# Editing a nanobody against a LytTR family regulator

The target is a LytTR family transcriptional regulator from Bacteroidota, possibly a single domain of it.

Target sequence: MEESPNNTLKPIVLKTSVGFIFYDYIEVIMCCADGNNTIVFTTLKESSVKILHRISYIEKKYQNEKFLRCHKSYMINLVYLEKLLVKTHQAQLKGGYTVPLSNDCWRKLRNLTETSI

Starting nanobody, numbered sequentially rather than by an antibody scheme: QVQLVETGGGLVQTGGSLRLSCKASGRTGGIFSMGWFRQAPGKERDFVAKIQVLTDITTYADSVKGRFTISRDNASNMVYLLMNNLKPEDTAVYYCAALRNVYGWLDRPENADYWGQGTQVTVSS

Structure prediction before any mutation:
Amino acid sequence: MEESPNNTLKPIVLKTSVGFIFYDYIEVIMCCADGNNTIVFTTLKESSVKILHRISYIEKKYQNEKFLRCHKSYMINLVYLEKLLVKTHQAQLKGGYTVPLSNDCWRKLRNLTETSI
Amino acid sequence: QVQLVETGGGLVQTGGSLRLSCKASGRTGGIFSMGWFRQAPGKERDFVAKIQVLTDITTYADSVKGRFTISRDNASNMVYLLMNNLKPEDTAVYYCAALRNVYGWLDRPENADYWGQGTQVTVSS
């Protein structure tokens, strides 16, 4: 009946050493910078894949509202956010990943989870 | 327990411009996305534009791309809709909406957690 008016659900197409790989946004848990490349962590059988693009390129090209560049070396899919660790300023994601948060992102994520009075 | 209040509606001629404002107050922590919908007479409430409050990523309905701009003031919990090159088809009540749920998408009215009262925009020929 009703169709989405936007294209935020377009497949994510990323270059690997042997070709191109296609992801839906929901399949991506997080990305970690690896020099000029990026390691993408997924919910799929191949749980991590090396991508021949910098993390900043992926961030800019896809600009998905569910993704947050939470640190110079990490981008997370907010759908998988499980815990914020107060003492270490880290995010814990479903699937057992723990990533650091920049000070700005720590503040933003704390505000997102606050039920302030 | 979030209040959304729209201002800036009015009557404008075809080709004109208006800027709508939405102030969020109350328990605004946890809002993930804010946006605008519109409802023309006899029509359903339709998506116009949204902004994700952590990254300022924006999304627009096809009918308004290139003419409307959504923006946000980080300090004030204000969201704006700048509407340029207005057409009679843009005549509607414009509603501010907010979503707390990071899993949802604020591009359908049933997904919004909070609504403003609406502000009338009328574009005369």
């Amino acid at each position: 009946m009703e169709e989405s008016p936007n294209n935020t659900l377009k497949p994510i197409v990323l270059k690997t050493s042997v070709g191109f790989i296609f992801y839906d946004y929901i399949e991506v848990i997080m990305c970690c910078a690896d020099g000029n490349n990026t390691i993408v962590f997924t919910t799929l059988k191949e749980s991590s894949v090396k991508i021949l693009h910098r993390i900043s390129y992926i961030e800019k090209k896809y600009q998905n509202e569910k993704f947050l560049r939470c640190h110079k070396s990490y981008m997370i899919n907010l759908v998988y956010l499980e815990k914020l660790l107060v003492k270490t300023h880290q995010a814990q994601l479903k699937g057992g990943y723990t990533v650091p948060l920049s000070n700005d992102c720590w503040r933003k994520l704390r505000n997102l989870t606050e039920t302030s009075i | 327990q979030v209040q959304l209040v729209e201002t800036g509606g009015g009557l404008v001629q075809t080709g004109g411009s208006l800027r709508l404002s939405c102030k969020a107050s109350g328990r605004t922590g946890g809002i993930f996305s804010m946006g605008w919908f519109r409802q023309a007479p006899g029509k359903e409430r339709d998506f116009v534009a949204k902004i994700q409050v952590l990254t300022d990523i924006t999304t627009y309905a096809d009918s308004v791309k290139g003419r409307f701009t959504i923006s946000r003031d980080n300090a004030s919990n204000m969201v704006y809709l700048l509407m340029n090159n207005l057409k009679p088809e843009d005549t509607a009540v414009y509603y501010c909406a907010a979503l707390r749920n990071v899993y949802g998408w604020l591009d359908r009215p049933e997904n919004a957690d909070y609504w403003g009262q609406g502000t009338q925009v009328t574009v005369s020929s």

Every structure and every effect on binding here comes from computation, not experiment.

## Ile57 to Ala

Problem: With the starting nanobody as the baseline, is Ile57 to Ala positive, negative or null for affinity?

Solution: Negative, the prediction says. Ile57, in CDR2, rests against Gln63 in a target loop, and with alanine no reliable pose emerges. A lone methyl group is probably too short to reach that loop.

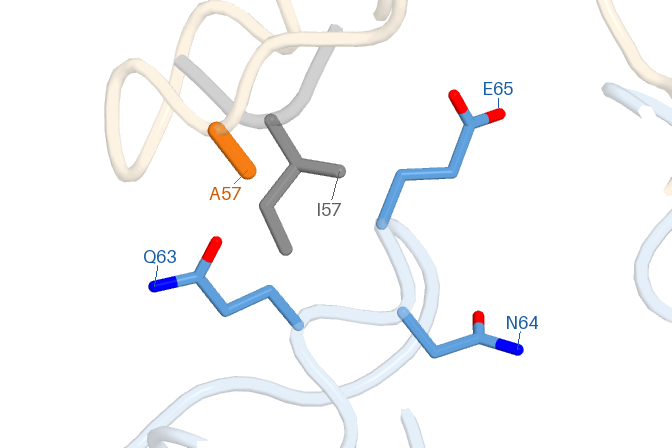
Ile57 to Ala beside target Gln63, Asn64 and Glu65, with the old side chain gray, the new one orange and target residues blue. Dashes in these pictures mark polar contacts in a single prediction; the text counts only contacts that most of the models share.

## Phe32 to Asn, Ile57 to Arg, Val102 to Leu

Problem: How do these edits affect binding strength?

Solution: Predicted strength falls sharply. In the baseline, CDR1's Phe32 touches target Glu65, Lys66, Leu78 and Leu112, while CDR3's Val102 meets Leu78 and hydrogen-bonds through its backbone to Lys66. The variant cannot be placed with confidence. Polar asparagine may suit the leucines poorly, but the other edits could also be responsible.

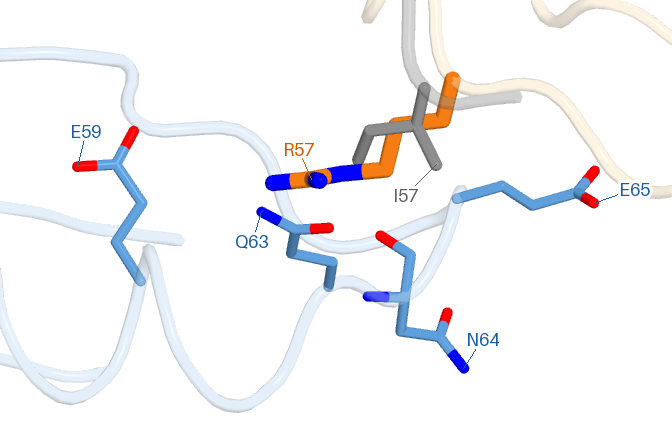
Ile57 to Arg near target Glu59, Gln63, Asn64 and Glu65.

## Leu54 to Phe

Problem: What is the likely effect of Leu54 to Phe?

Solution: Likely a large loss in predicted binding. CDR2's Leu54 lies against Lys108 on a target helix and hydrogen-bonds to it through the backbone. Phenylalanine leaves the pose uncertain. Both side chains are hydrophobic, so the ring's size or shape is the probable obstacle.

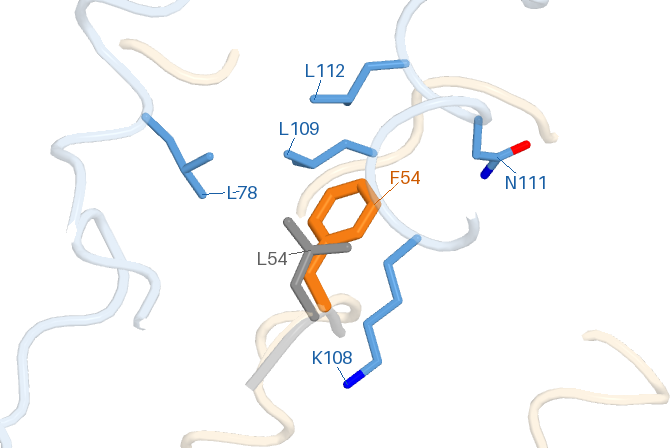
Leu54 to Phe among target Leu78, Lys108, Leu109 and Leu112.

## Gly29 to Ser, Gly30 to Ser, Arg108 to Glu

Problem: Compared with the baseline, has this variant improved binding?

Solution: No, predicted binding is on a par. In CDR1, Ser29 settles against target Asn111, but position 30 loses its backbone hydrogen bond to that residue. In CDR3, Arg108 only grazes the target's N-terminus, and glutamate makes no lasting contact.

The pose shifts: binder Tyr103 gains packing and a hydrogen bond with target Leu81, while Phe32 leaves target Lys66 and Leu54 loses its hydrogen bond. These changes seem to cancel, and the baseline stays.

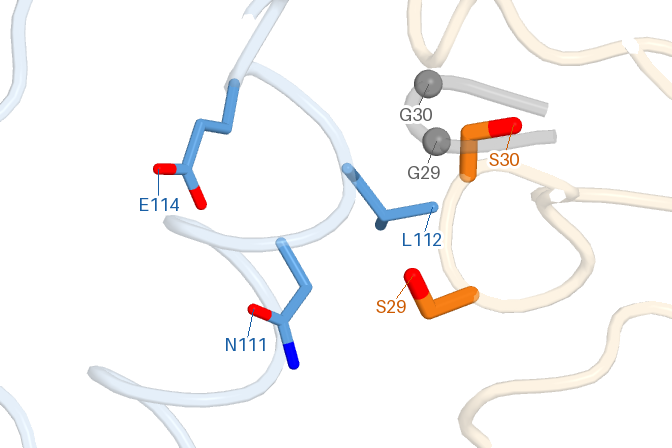
Gly29 to Ser and Gly30 to Ser near target Asn111, Leu112 and Glu114.

## Gly30 to Ser

Problem: Does Gly30 to Ser alone outperform the baseline?

Solution: No, they are predicted to perform alike. Serine trades the hydrogen bond with target Asn111 for contact with Thr115. The pose again shifts, with the same losses at binder Phe32 and Leu54, though Leu54 now reaches target Leu68 and Tyr103 bonds to the target's Leu81 backbone. The Asn111 bond appears replaceable, but the edit is not kept.

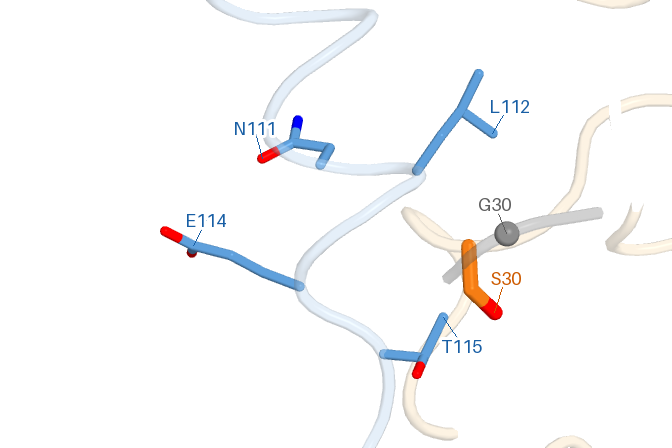
Gly30 to Ser near target Asn111, Leu112, Glu114 and Thr115.

## Gly30 to Met, Phe32 to Trp, Ile57 to Arg

Problem: Do these edits improve binding?

Solution: No, they make predicted binding much worse. No dependable pose is found. Methionine and tryptophan may crowd CDR1 where it meets target Asn111 and Leu112. Arg57 also appears in the earlier steep loss, but it is never tested alone.

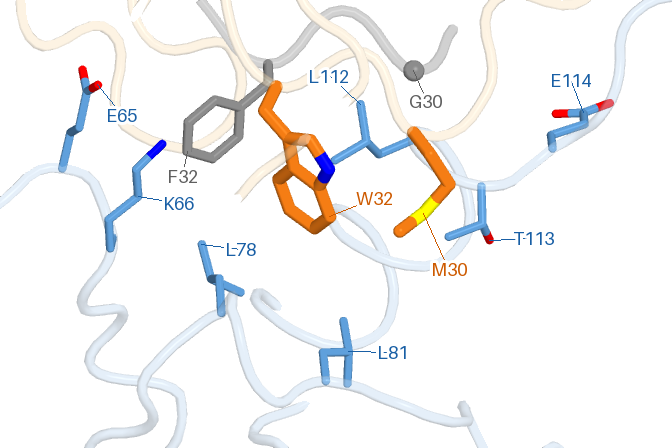
Phe32 to Trp and Gly30 to Met near target Glu65, Lys66, Leu78 and Leu112.

## Trp105 to Phe

Problem: Would you rate Trp105 to Phe positive, negative or null for affinity?

Solution: Null, most likely, going by the prediction. CDR3's Trp105 covers target Thr8, Leu9, Tyr25, Glu65 and Lys66. Phenylalanine keeps all but Thr8, although binder Phe32 slips off target Leu78. A smaller aromatic ring apparently suffices, yet adds nothing, so tryptophan stays.

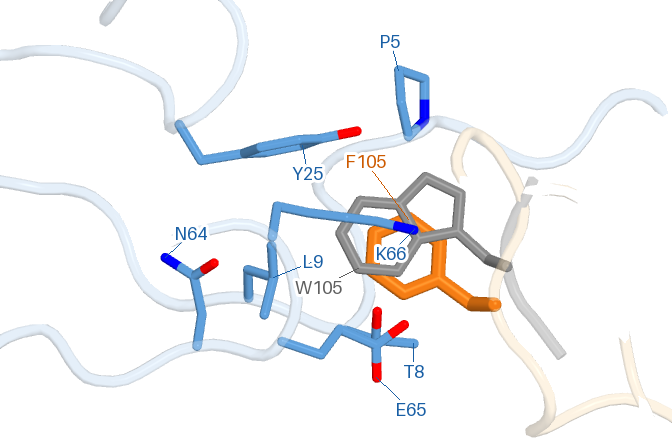
Trp105 to Phe near target Thr8, Leu9, Tyr25, Glu65 and Lys66.

## Lys50 to Ser, Leu54 to Glu, Trp105 to Ile

Problem: What is the impact of these edits on binding strength?

Solution: Computed strength drops steeply. Serine cannot make the salt bridge that CDR2's Lys50 forms with target Glu65. Glutamate puts a charge in place of a hydrophobic contact, and isoleucine removes the ring at 105. The pose becomes unreliable, and any of these could be the cause.

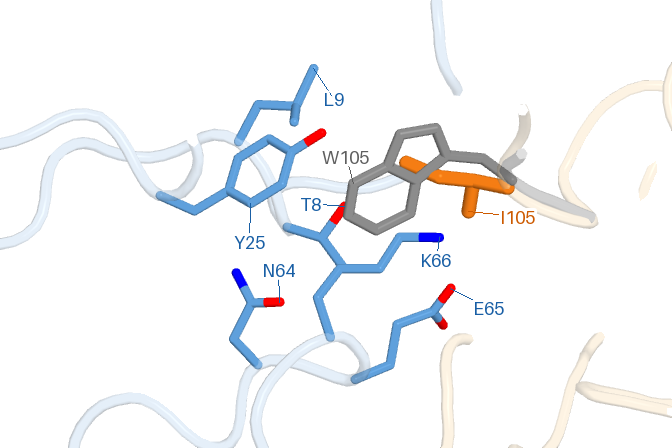
Trp105 to Ile, laid onto the baseline's pose, near target Leu9, Tyr25, Glu65 and Lys66.

## Gly30 to Glu, Leu54 to Ser, Arg108 to Gly

Problem: What are these edits likely to do?

Solution: The prediction is a large loss in binding, with no trustworthy pose. Serine offers little of leucine's surface to target Lys108, which makes position 54 a reasonable suspect. The new charge at binder position 30, or a more flexible CDR3 with glycine, may also contribute.

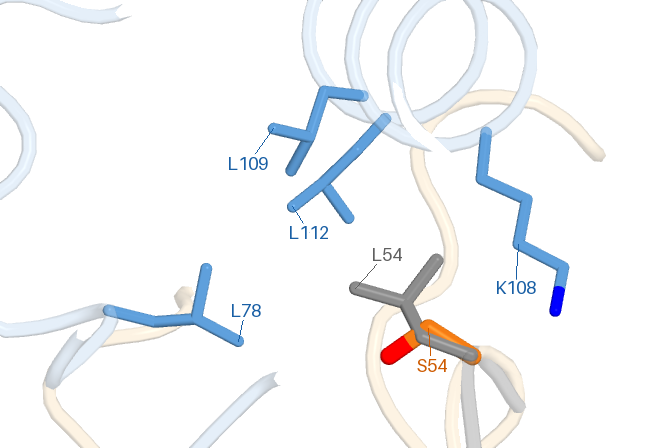
Leu54 to Ser, laid onto the baseline's pose, near target Leu78, Lys108, Leu109 and Leu112.

## Ile57 to Phe

Problem: Has the Ile57 to Phe variant improved on the baseline?

Solution: Yes, predicted binding has improved. Isoleucine reaches only target Gln63, whereas phenylalanine extends across Gln63, Asn64 and Glu65. Elsewhere, binder Tyr103 gains a hydrogen bond to the target's Leu81 backbone, and Phe32 loses touch with Lys66.

Together with the alanine result, this suggests that the loop rewards a broad side chain: even polar residues offer flat amides and methylene groups for a ring to lie on. This variant becomes the baseline.

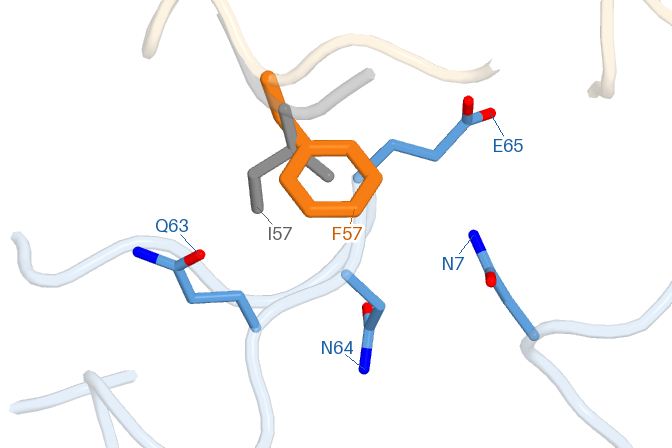
Ile57 to Phe beside target Gln63, Asn64 and Glu65.

## Gly29 to Ala, Phe32 to Tyr, Tyr103 to Lys

Problem: Does this variant outperform the baseline at binding?

Solution: Yes, it is predicted to. Tyr32 keeps the ring against target Leu78 and Leu112 and adds a hydrogen bond to the Glu65 backbone, plausibly through its hydroxyl. CDR3's Lys103 retains tyrosine's contact with target Val79 and its bond to the Leu81 backbone, and now also lies against Leu81, as lysine's long hydrocarbon stem would allow. Ala29, like glycine, only brushes the target.

No variant separates these edits, so they share the credit and all enter the baseline.

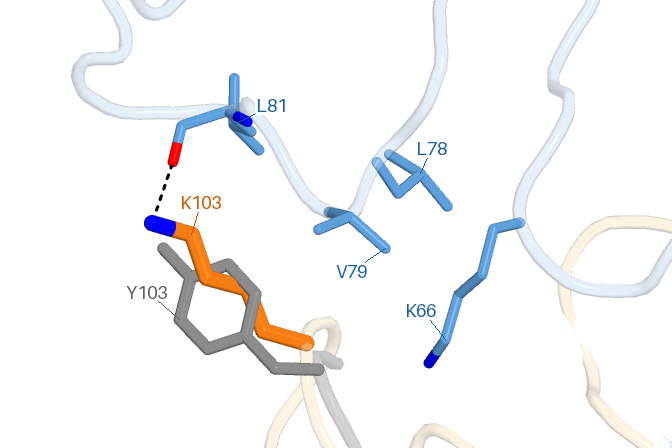
Tyr103 to Lys near target Lys66, Leu78, Val79 and Leu81.

## Arg27 to Asn, Leu54 to Gly, Thr59 to Val

Problem: Does this combination improve binding?

Solution: No, modelled binding is far worse, and the pose is uncertain. In the current baseline, Leu54 nestles among target Leu68, Lys108, Leu109 and Leu112, a largely hydrophobic pocket that glycine would leave empty. Asparagine also gives up the salt bridge from CDR1's Arg27 to target Glu114, and valine removes CDR2's Thr59 hydroxyl near target Pro5 and Asn6. The blame cannot be divided.

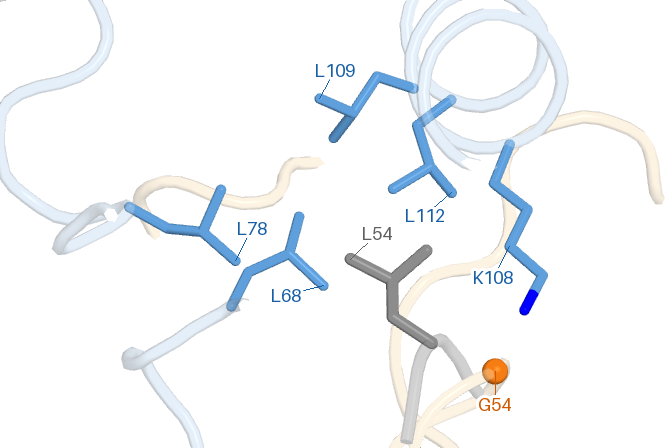
Leu54 to Gly, laid onto the baseline's pose, near target Leu68, Lys108, Leu109 and Leu112.

## Ser33 to Ala

Problem: Is Ser33 to Ala positive, negative or null for affinity?

Solution: Most likely null, as computed. Neither side chain at this CDR1 position holds a contact with the target, so the hydroxyl seems dispensable. The baseline keeps serine.

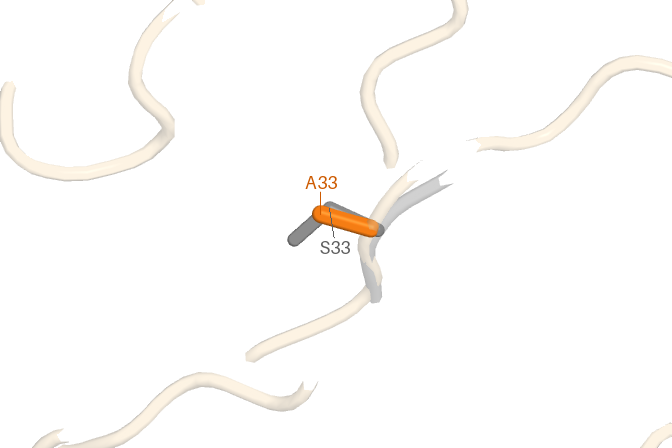
Ser33 to Ala, with no target residue near enough to be drawn.

## Arg27 to Lys, Lys50 to Asn, Asp107 to Phe

Problem: What happens to binding strength with these edits?

Solution: It is predicted to decrease greatly, and no convincing pose remains. Lysine preserves the charge facing target Glu114, but asparagine removes the one paired with Glu65. Phenylalanine cannot reproduce the hydrogen bond from CDR3's Asp107 to target Ser4. Losing these polar contacts may explain the fall, though no edit is isolated.

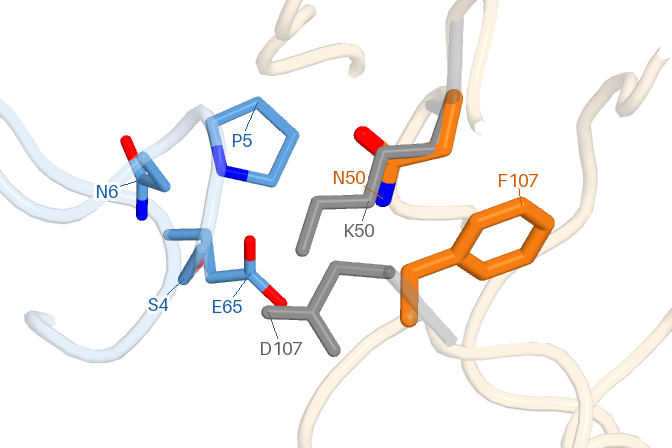
Asp107 to Phe and Lys50 to Asn, laid onto the baseline's pose, near target Ser4, Pro5, Asn6 and Glu65.

## Lys50 to Arg, Arg100 to Asn, Asp113 to Ser

Problem: What is the likely effect of these edits?

Solution: Likely a gain in predicted binding. Arg50 keeps the salt bridge to target Glu65 and also packs against it, which suits arginine's broad, flat tip. In CDR3, Arg100 has no stable contact, whereas Asn100 touches target Ser116 and forms a backbone hydrogen bond with it. Position 113 stays clear of the target either way, and binder Trp105 loses contact with target Tyr25 and Glu65. The gain belongs to the set, and all these edits are kept.

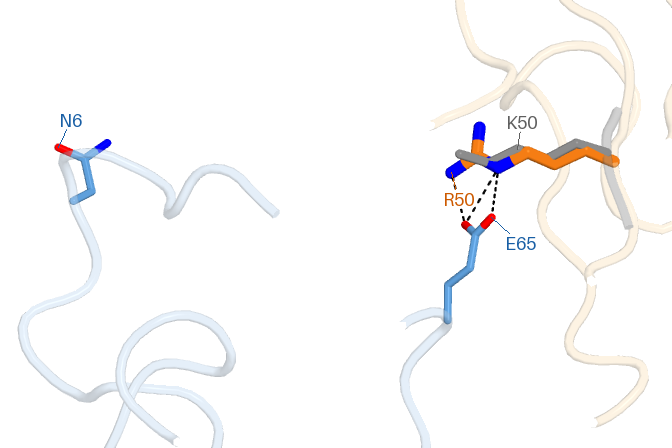
Lys50 to Arg near target Asn6 and Glu65.

## What this target wants from a binder

The best design carries Ala29, Tyr32, Arg50, Phe57, Asn100, Lys103 and Ser113. It has a confident modelled interface and is predicted to bind far better than the starting nanobody.

Final sequence: QVQLVETGGGLVQTGGSLRLSCKASGRTAGIYSMGWFRQAPGKERDFVARIQVLTDFTTYADSVKGRFTISRDNASNMVYLLMNNLKPEDTAVYYCAALNNVKGWLDRPENASYWGQGTQVTVSS

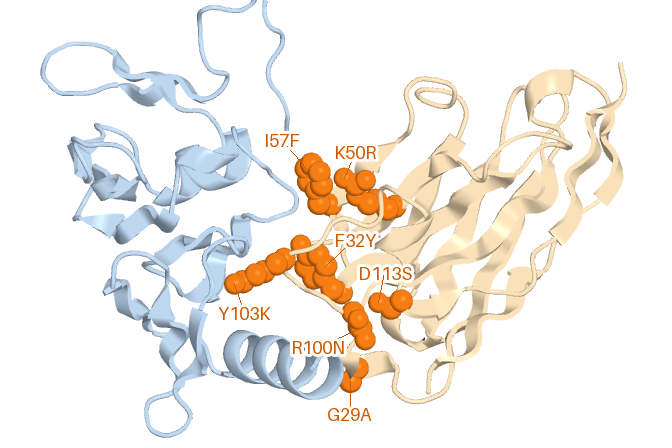
The final complex, with the target pale blue, the binder pale orange and side chains that differ from the start as orange spheres.

The predictions favor a binder that surrounds the target's Gln63 to Lys66 loop. That means a broad ring at binder position 57, a positive charge at 50 for target Glu65, and hydrogen bonds from Tyr32 and Gln52 to the Glu65 backbone. The backbones of binder Val102 and Gly104 hold target Lys66, with an aromatic residue at 105 alongside.

On the neighboring hydrophobic surface, they favor leucine at binder position 54 against target Leu68, Lys108 and Leu112, and a tyrosine-sized ring at 32 against Leu78 and Leu112. A long side chain at binder position 103 covers target Val79 and Leu81, and Asn100 reaches target Ser116.

The clearest things to avoid are alanine at 57 and phenylalanine at 54, each tested alone. Other replacements for Leu54, loss of the charge at 50, arginine at 57 and long side chains at 30 also accompany large predicted losses, but only in combination with other edits.